# Redesigning an antibody Fv against elongation factor 1-beta

The target is elongation factor 1-beta from Archaeoglobus fulgidus: MGSVMMKIRVMPSDVDVDLNEVLEKIKNIQMEGVEIRDSAIQPIAFGLKAIVLMAVMPDMEGIGDRYIEEIGKIEGVESVEIEDMELL

The starting Fv, with heavy (HC) and light (LC) chains each numbered sequentially: VH: QVQLVQSGAEVKKPGSSVKVSCKASGGTKGIYIDSWVRQAPGQGLEYLGWIFDVRLTPKYNEKFKGRVTITADKSTSTAYMELSSLRSEDTAVYYCARYVLYSADGDPNKNYWGQGTMVTVSS VL: DVVMTQSPLSLPVTLGQPASISCRSSQSLEDDNGENFFYWFQQRPGQSPRRLIYKASNRNSGVPDRFSGSGSGTDFTLKISRVEAEDVGVYYCMQELDAHLTFGQGTKLEIK

Computed backbone of the complex, before any changes:
């Protein structure tokens, strides 16, 4: 059965946001079949950093959108963008 | 193409305030930062602060010790910089600049500058 | 603050000849991925600054290919392979790695 790998960029609302704390909250999202394969905190500009995630989930309608929505609910998250998507 | 258009030149007395506007024509897709830079006559560039598009959270150069206030109005695509307690050394051209951090159209790192606003502080 | 030091501060050049401007930062501008948060700007007489080079070596759209940037870490160079009359102005380096942007002092390029 098909799986999707998503490369996700999570932008903070401010330079002062603790992205390690945000990443821990992302890791604690309880969502069936979703697994984070890799994560990094990457400098962008102006002292801003972003979280980059590689997440795998079932190729099912709405799962990706719900995951993105849950990440967006975390305090300190400004935007959540899908940078790449690959069927596995 | 985005064009940044700033408000007109101002002559101010010491101790007063000035508020410079910067309107983006054509809008900007994506995530961006508006920053403010000044240039005193015959001198180099000096950073004042910046504001992040989405939460409108400003950051400031500590040199100005709370004299600078940067705001934005998303509905008009306009950023503002206000400098209070003006001194003669604040005489400068004030520029706004927009830095696109991420754009879905695939052209990241776009950088746009306004035409500058001359602020003259004299008694 | 990150200190950005340019040299030379004044650069007279004969039309058609190459020009080179150096900028040194007080700390590395390179991230863990090898990306350098370093930029070159040009300010022609009476005009706003415009960005020429981003991330050390990438030309902005509309910038002639006679401009090139190189370097990494703390040492960066802007080169103009053949100076033209429109290249007169002041060139600034800048860093964006931290929240407090800093500029070099500027290099004034003039035609002799």
């Amino acid at each position: 059965m098909g799986s999707v790998m998503m490369k996700i960029r999570v932008m903070p609302s401010d330079v002062d946001v603790d992205l390690n704390e945000v990443l821990e909250k992302i890791k604690n999202i309880q969502m069936e079949g979703v697994e984070i394969r890799d994560s990094a905190i990457q400098p962008i500009a102006f002292g801003l950093k972003a979280i980059v995630l590689m997440a795998v989930m079932p190729d099912m309608e709405g799962i990706g959108d719900r995951y993105i929505e849950e990440i967006g609910k975390i305090e300190g998250v400004e935007s959540v963008e899908i940078e790449d998507m690959e069927l596995l | 193409q985005v064009q940044l258009v700033q408000s007109g030149a101002e002559v101010k007395k010491p101790g007063s305030s000035v508020k410079v506007s910067c309107k983006a024509s054509g809008g900007t897709k994506g995530i961006y930062i508006d920053s403010w830079v000044r240039q005193a006559p015959g001198q180099g560039l000096e950073y004042l602060g910046w504001i992040f598009d989405v939460r409108l959270t400003p950051k400031y150069n500590e040199k100005f010790k709370g004299r600078v206030t940067i705001t934005a109005d998303k509905s008009t695509s306009t950023a503002y910089m206000e400098l209070s307690s003006l001194r003669s050394e604040d005489t400068a051209v004030y520029y706004c600049a927009r830095y696109v951090l991420y754009s879905a159209d695939g052209d990241p790192n776009k950088n746009y500058w306004g035409q500058g606003t001359m602020v003259t502080v004299s008694s | 603050d990150v200190v950005m030091t340019q040299s030379p501060l004044s650069l007279p050049v004969t039309l058609g000849q190459p020009a080179s401007i150096s900028c040194r930062s007080s700390q590395s501008l390179e991230d863990d991925n090898g990306e350098n948060f370093f930029y070159w700007f040009q300010q022609r007489p009476g005009q706003s600054p415009r960005r020429l080079i981003y991330k050390a070596s990438n030309r902005n759209s509309g910038v002639p290919d006679r401009f090139s940037g190189s370097g990494s870490g703390t040492d960066f160079t802007l080169k103009i392979s053949r100076v033209e009359a429109e290249d007169v102005g002041v060139y600034y380096c800048m860093q964006e790695l931290d929240a407090h942007l800093t500029f070099g002092q500027g290099t004034k390029l003039e035609i002799k």

All structures and binding outcomes here are computed predictions, not laboratory measurements.

Trial 1. With HC p.Phe52Tyr and HC p.Val54Pro, the Fv is predicted to bind more tightly than the starting design, and becomes the reference. The start has no reliable placement on the target. Now HC Tyr52 hydrogen-bonds to the backbone of target Pro12 and lies against Ser13, Asp14, Val15 and Leu48, while HC Pro54 meets target Glu78. The added hydroxyl and a stiffer loop may both contribute.

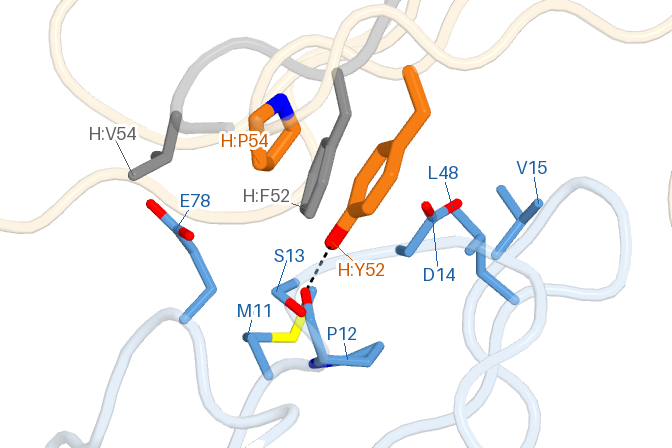
HC p.Phe52Tyr and HC p.Val54Pro near target Pro12 to Val15 and Glu78, with old side chains gray, new ones orange and target residues blue. In every panel, a dashed line is a polar contact in that particular model; the text follows the consensus of the predictions, so the two can differ.

Trial 2. HC p.Thr57Asn leaves predicted binding essentially unchanged and is not kept. Threonine hydrogen-bonds to target Asp14, whereas asparagine finds no lasting partner. A new salt bridge between HC Lys59 and target Asp16 may offset the loss.

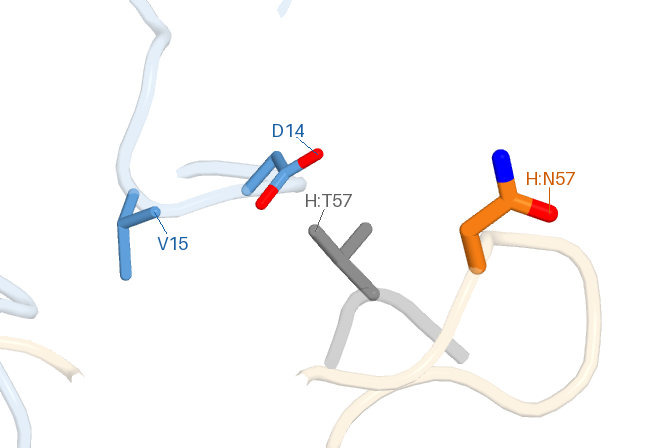
HC p.Thr57Asn with target Asp14 and Val15.

Trial 3. Together, HC p.Trp50Phe, LC p.Leu97Ser and LC p.Leu101Tyr are predicted to be harmless, and the reference stays. In a shifted pose, the smaller HC Phe50 keeps target Phe46 but loses Val15 and Leu48. LC Ser97 gives up a backbone hydrogen bond to target Gly47, while LC Tyr101 still touches target Phe46. That ring seems to accept different hydrophobic neighbours.

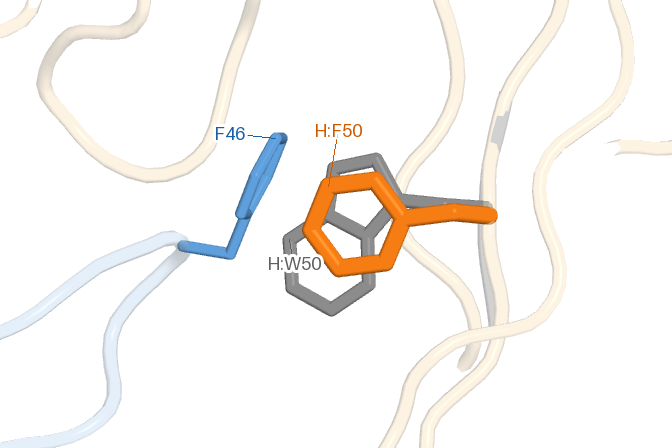
HC p.Trp50Phe beside target Phe46, with the old binder overlaid on the new pose.

Trial 4. Predicted binding is about the same after HC p.Tyr102Trp, which is set aside. Tyrosine rests on target Glu81; the larger indole instead reaches target Arg9 and hydrogen-bonds to Glu83. HC Tyr52 meanwhile loses its bond to target Pro12, perhaps cancelling any gain.

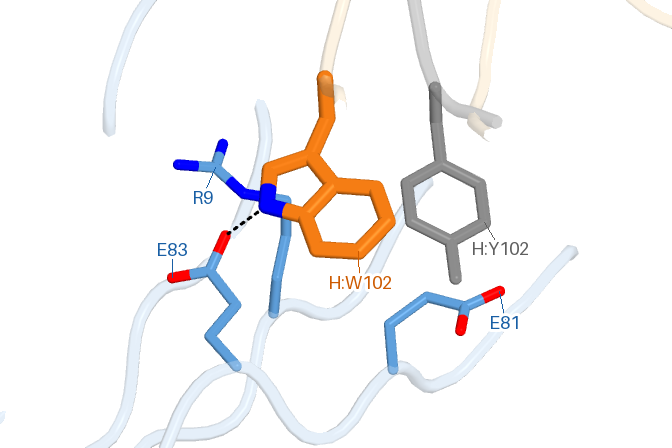
HC p.Tyr102Trp with target Arg9, Glu81 and Glu83.

Trial 5. HC p.Tyr99Lys, HC p.Tyr102Trp and LC p.Glu96Asp improve predicted binding, giving a new reference. HC Lys99 keeps the contact with target Phe46 and adds Ala45, and HC Trp102 now hydrogen-bonds to target Glu81. LC Asp96 retains the backbone pairing with target Phe46, touches Ala45 and adds bonds to the Phe46 and Gly47 backbone. The shorter acid may fit this loop better, but no replacement can take sole credit.

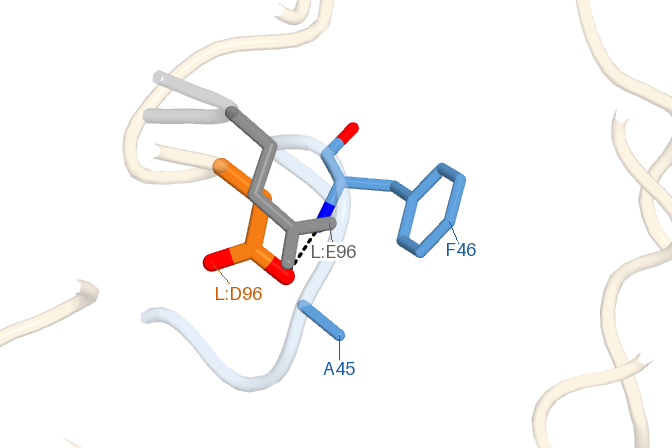
LC p.Glu96Asp with target Ala45 and Phe46.

Trial 6. HC p.Ile31Ser is predicted to be harmful and is dropped. Isoleucine lies against target Met11 and Glu78, while serine hydrogen-bonds to target Arg9 and Glu81 as the pose moves. Polar bonds must compete with water, and here they apparently do not repay the lost hydrophobic packing.

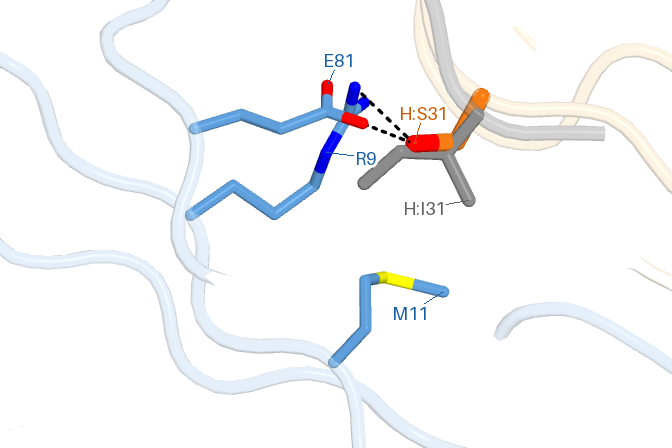
HC p.Ile31Ser with target Arg9, Met11 and Glu81, the old binder overlaid on the new pose.

Trial 7. The variant carrying HC p.Arg55Lys and LC p.Ala99Glu is predicted to bind more weakly, so the reference stands. Lysine loses arginine's contacts with target Ser13 and Asp14. LC Glu99, like alanine, only grazes the target, but it brings a charge near nonpolar target Val15 and Phe46, which may be costly.

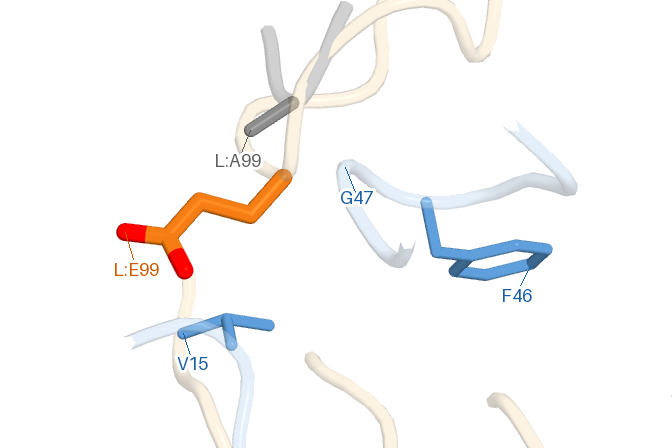
LC p.Ala99Glu with target Val15, Phe46 and Gly47.

Trial 8. HC p.Ile33Val, HC p.Arg55Lys and LC p.Asp96Leu reduce predicted binding and are discarded. HC Val33 still touches target Phe46, and HC Lys55 trades target Asp14 for Glu78. LC Leu96 keeps the backbone pairing with target Phe46 but loses aspartate's other hydrogen bonds and its contact with target Ala45, one plausible cause of the decline.

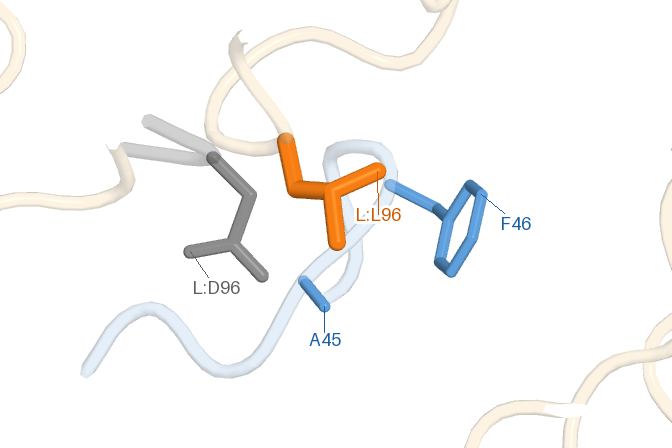
LC p.Asp96Leu with target Ala45 and Phe46.

Trial 9. LC p.Asp98Thr is predicted to be slightly helpful and joins the reference. Both residues merely brush target Phe46 and Gly47. LC Leu97 gains a backbone bond to target Gly47 while LC Asp96 loses a bond to target Phe46, so the contacts explain little. Removing a charge beside a nonpolar patch may help.

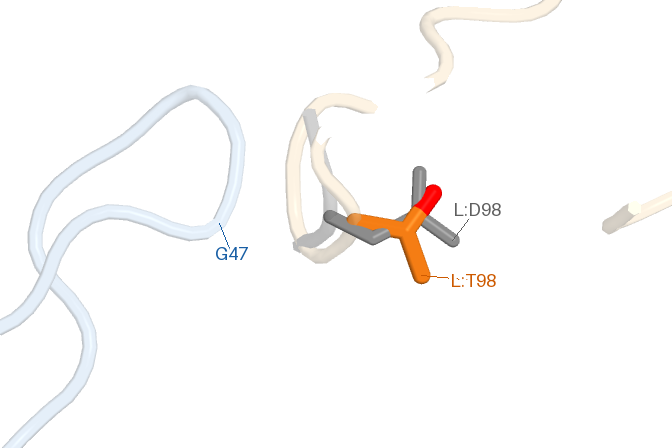
LC p.Asp98Thr near target Gly47.

Trial 10. After HC p.Ile33Tyr and HC p.Arg55Pro, predicted binding is greatly reduced, and neither is kept. In the reference, HC Ile33 sits against target Phe46 and Leu48, and HC Arg55 against target Asp14. The variant cannot be placed reliably. Tyrosine might crowd the hydrophobic patch, or proline might distort CDR-H2.

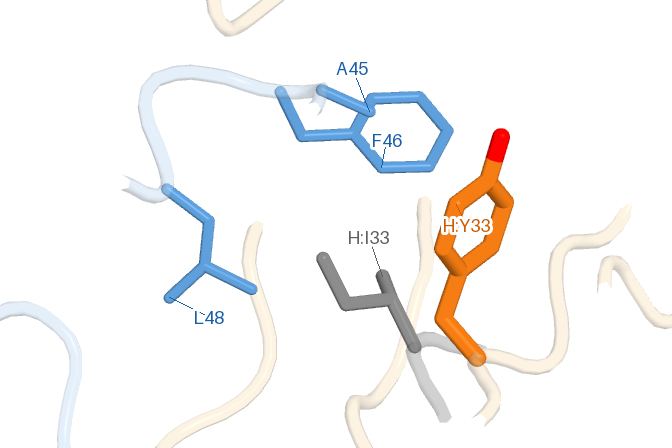
HC p.Ile33Tyr with target Ala45, Phe46 and Leu48.

Trial 11. HC p.Ile33Leu with HC p.Lys99Ser is predicted to be harmless, leaving the reference in place. Leucine loses target Leu48 and serine loses target Ala45, yet both still meet Phe46. Those two lost contacts appear dispensable here.

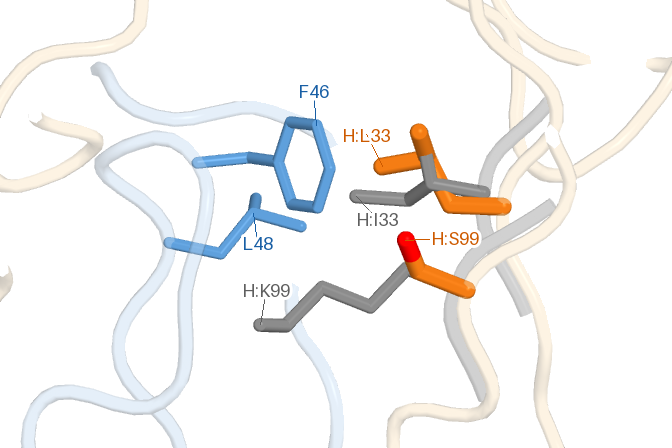
HC p.Ile33Leu and HC p.Lys99Ser with target Phe46 and Leu48, the old binder overlaid on the new pose.

Trial 12. HC p.Lys99Phe, HC p.Trp102His and LC p.Thr98Asn make little difference to predicted binding and are not adopted. HC Phe99 keeps target Phe46 but not Ala45, and LC Asn98 remains peripheral. HC His102 touches target Met11 and hydrogen-bonds to Glu81, suggesting that a smaller polar ring can stand in for tryptophan.

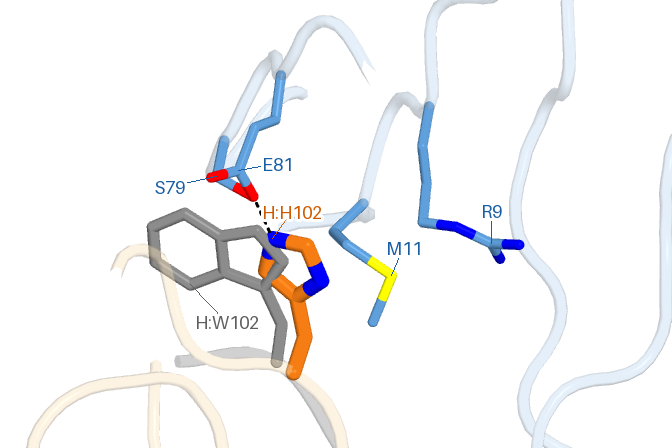
HC p.Trp102His with target Arg9, Met11, Ser79 and Glu81.

Trial 13. The combination of HC p.Pro54Ser, LC p.Asp31Met and LC p.Lys55Tyr is predicted to be harmful and is dropped. The pose shifts: HC Ser54 loses proline's contacts with target Ser13 and Glu78, and LC Met31 meets target Lys49 instead of Pro43. LC Tyr55 bonds to the backbone of target Pro43 and Ile44, where lysine hardly reaches, but this seems insufficient compensation.

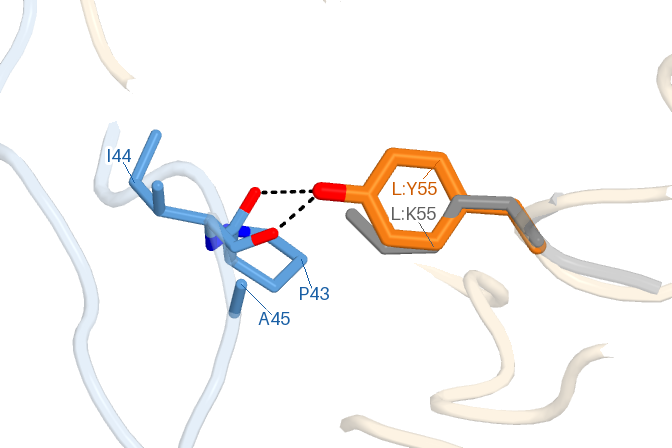
LC p.Lys55Tyr with target Pro43, Ile44 and Ala45, the old binder overlaid on the new pose.

Trial 14. With HC p.Pro54Tyr and LC p.Asp96Tyr, the Fv is predicted to bind far more weakly, and the reference stays. LC Tyr96 preserves aspartate's contacts with target Ala45 and Phe46, whereas HC Tyr54 loses target Ser13 and Glu78. This hints that the proline matters, although a cost from the bulky LC Tyr96 cannot be excluded.

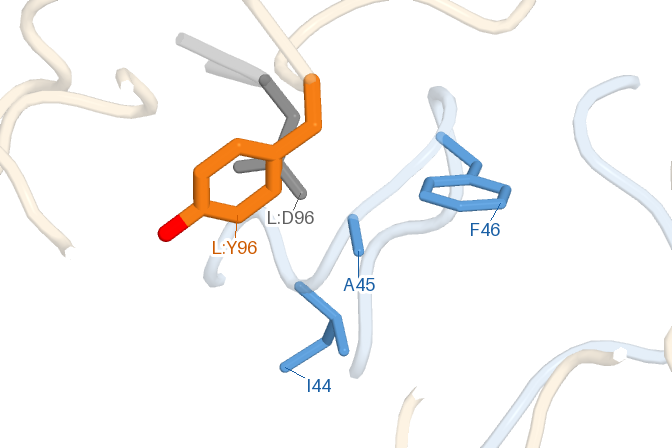
LC p.Asp96Tyr with target Ile44, Ala45 and Phe46.

Trial 15. HC p.Tyr52Arg and LC p.Asn33Tyr leave predicted binding about level and are not kept. Arginine retains the bond to target Pro12 and adds one to the Ser13 backbone, but gives up packing against Asp14 and Val15. LC Tyr33 exchanges a hydrogen bond to target Gln42 for packing against Ala40 and Gln42. The trades appear to balance.

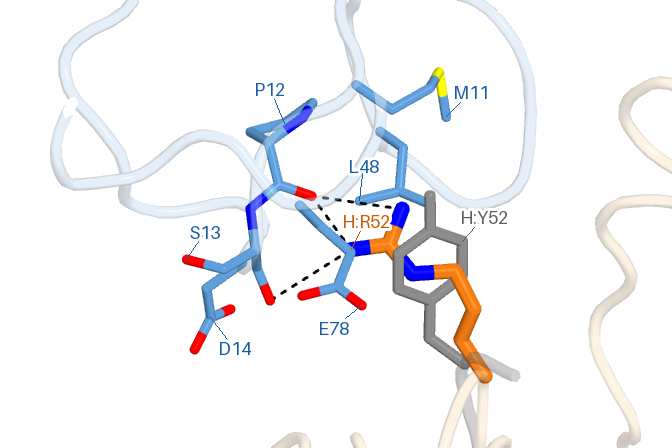
HC p.Tyr52Arg with target Pro12, Ser13, Asp14 and Leu48, the old binder overlaid on the new pose.

Trial 16. LC p.Phe37Ile sharply reduces predicted binding and is rejected. The phenyl ring covers target Pro43 and Ile44, while isoleucine holds no lasting contact. Aromatic faces stack well on proline, so ring shape and reach probably matter here beyond hydrophobicity alone.

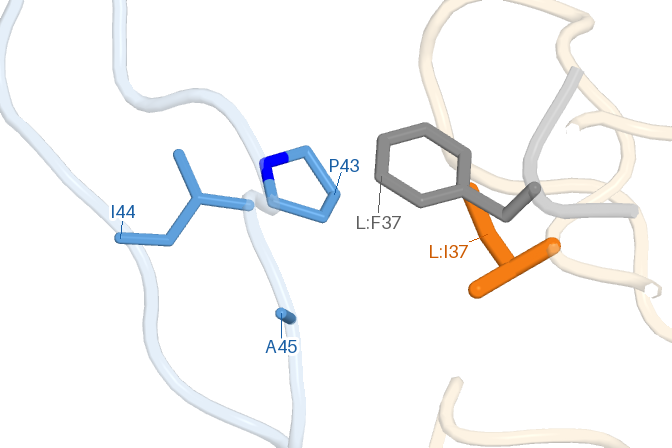
LC p.Phe37Ile with target Pro43, Ile44 and Ala45.

Trial 17. HC p.Arg55Lys alone is predicted to be helpful and enters the reference. Lysine keeps the contact with target Asp14 and adds Ser13; its slimmer cationic tip may suit this acidic loop. The declines in trials 7 and 8 may therefore reflect the accompanying replacements or the earlier reference.

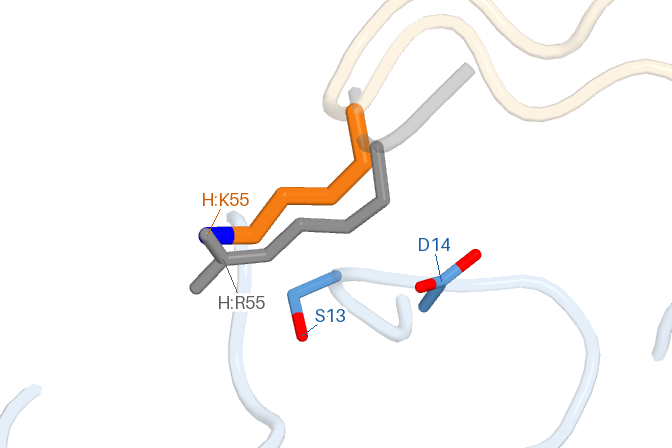
HC p.Arg55Lys with target Ser13 and Asp14.

Trial 18. HC p.Ile33Val and LC p.Phe38Leu are predicted to be harmless but are not carried forward. The shorter valine keeps target Phe46 and loses Leu48, much as leucine does in trial 11. Neither residue at LC position 38 engages the target consistently.

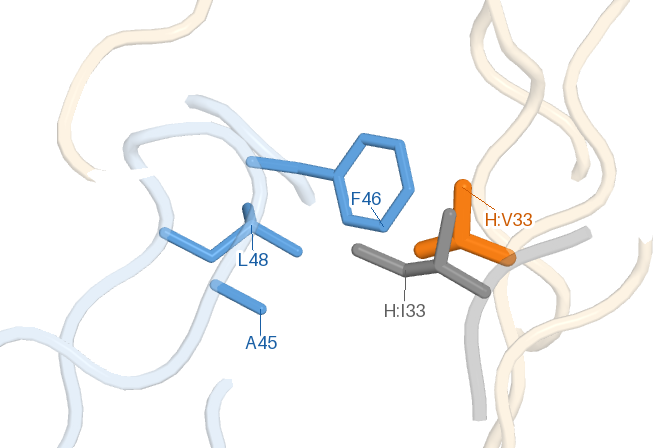
HC p.Ile33Val with target Ala45, Phe46 and Leu48.

The best design comes from trial 17. It carries p.Phe52Tyr, p.Val54Pro, p.Arg55Lys, p.Tyr99Lys and p.Tyr102Trp in HC, with p.Glu96Asp and p.Asp98Thr in LC. It is predicted to bind far more tightly than the start, with moderate confidence in the modelled interface.

Its sequence: VH: QVQLVQSGAEVKKPGSSVKVSCKASGGTKGIYIDSWVRQAPGQGLEYLGWIYDPKLTPKYNEKFKGRVTITADKSTSTAYMELSSLRSEDTAVYYCARKVLWSADGDPNKNYWGQGTMVTVSS VL: DVVMTQSPLSLPVTLGQPASISCRSSQSLEDDNGENFFYWFQQRPGQSPRRLIYKASNRNSGVPDRFSGSGSGTDFTLKISRVEAEDVGVYYCMQDLTAHLTFGQGTKLEIK

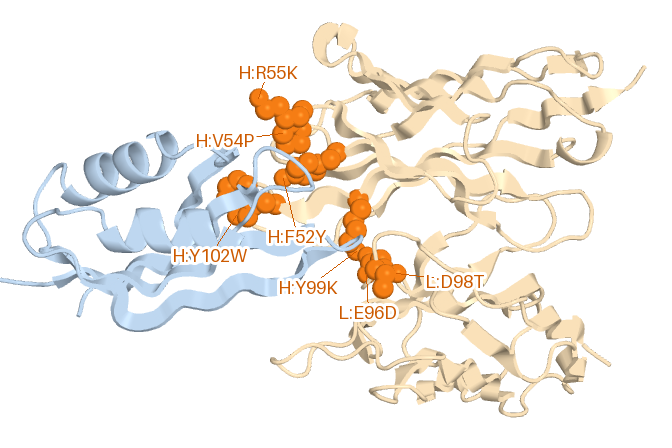
The final complex, with the target pale blue, the binder pale orange and side chains that differ from the start as orange spheres.

The predictions favor a binder that surrounds target Phe46, using HC Ile33, HC Trp50, HC Lys99 and LC Leu101, while LC Asp96 and LC Leu97 pair with the backbone of target Phe46 and Gly47. Single replacements most clearly support an aromatic ring at LC 37 against target Pro43 and Ile44, a hydrophobic side chain at HC 31 against target Met11, and lysine at HC 55 beside target Ser13 and Asp14. Combined replacements suggest a long hydrogen-bond donor at HC 52, proline at HC 54, a modest aliphatic residue at HC 33 and aspartate at LC 96. HC 99 accepts varied side chains, HC 102 accepts several rings, and LC 98 slightly prefers threonine to aspartate.

The predictions disfavor trading away the packing at LC 37 or HC 31, even for new hydrogen bonds in the latter case. Less certainly, because these appear only in combinations, they argue against removing HC Pro54 and against tyrosine at HC 33, proline at HC 55, leucine or tyrosine at LC 96, and glutamate at LC 99.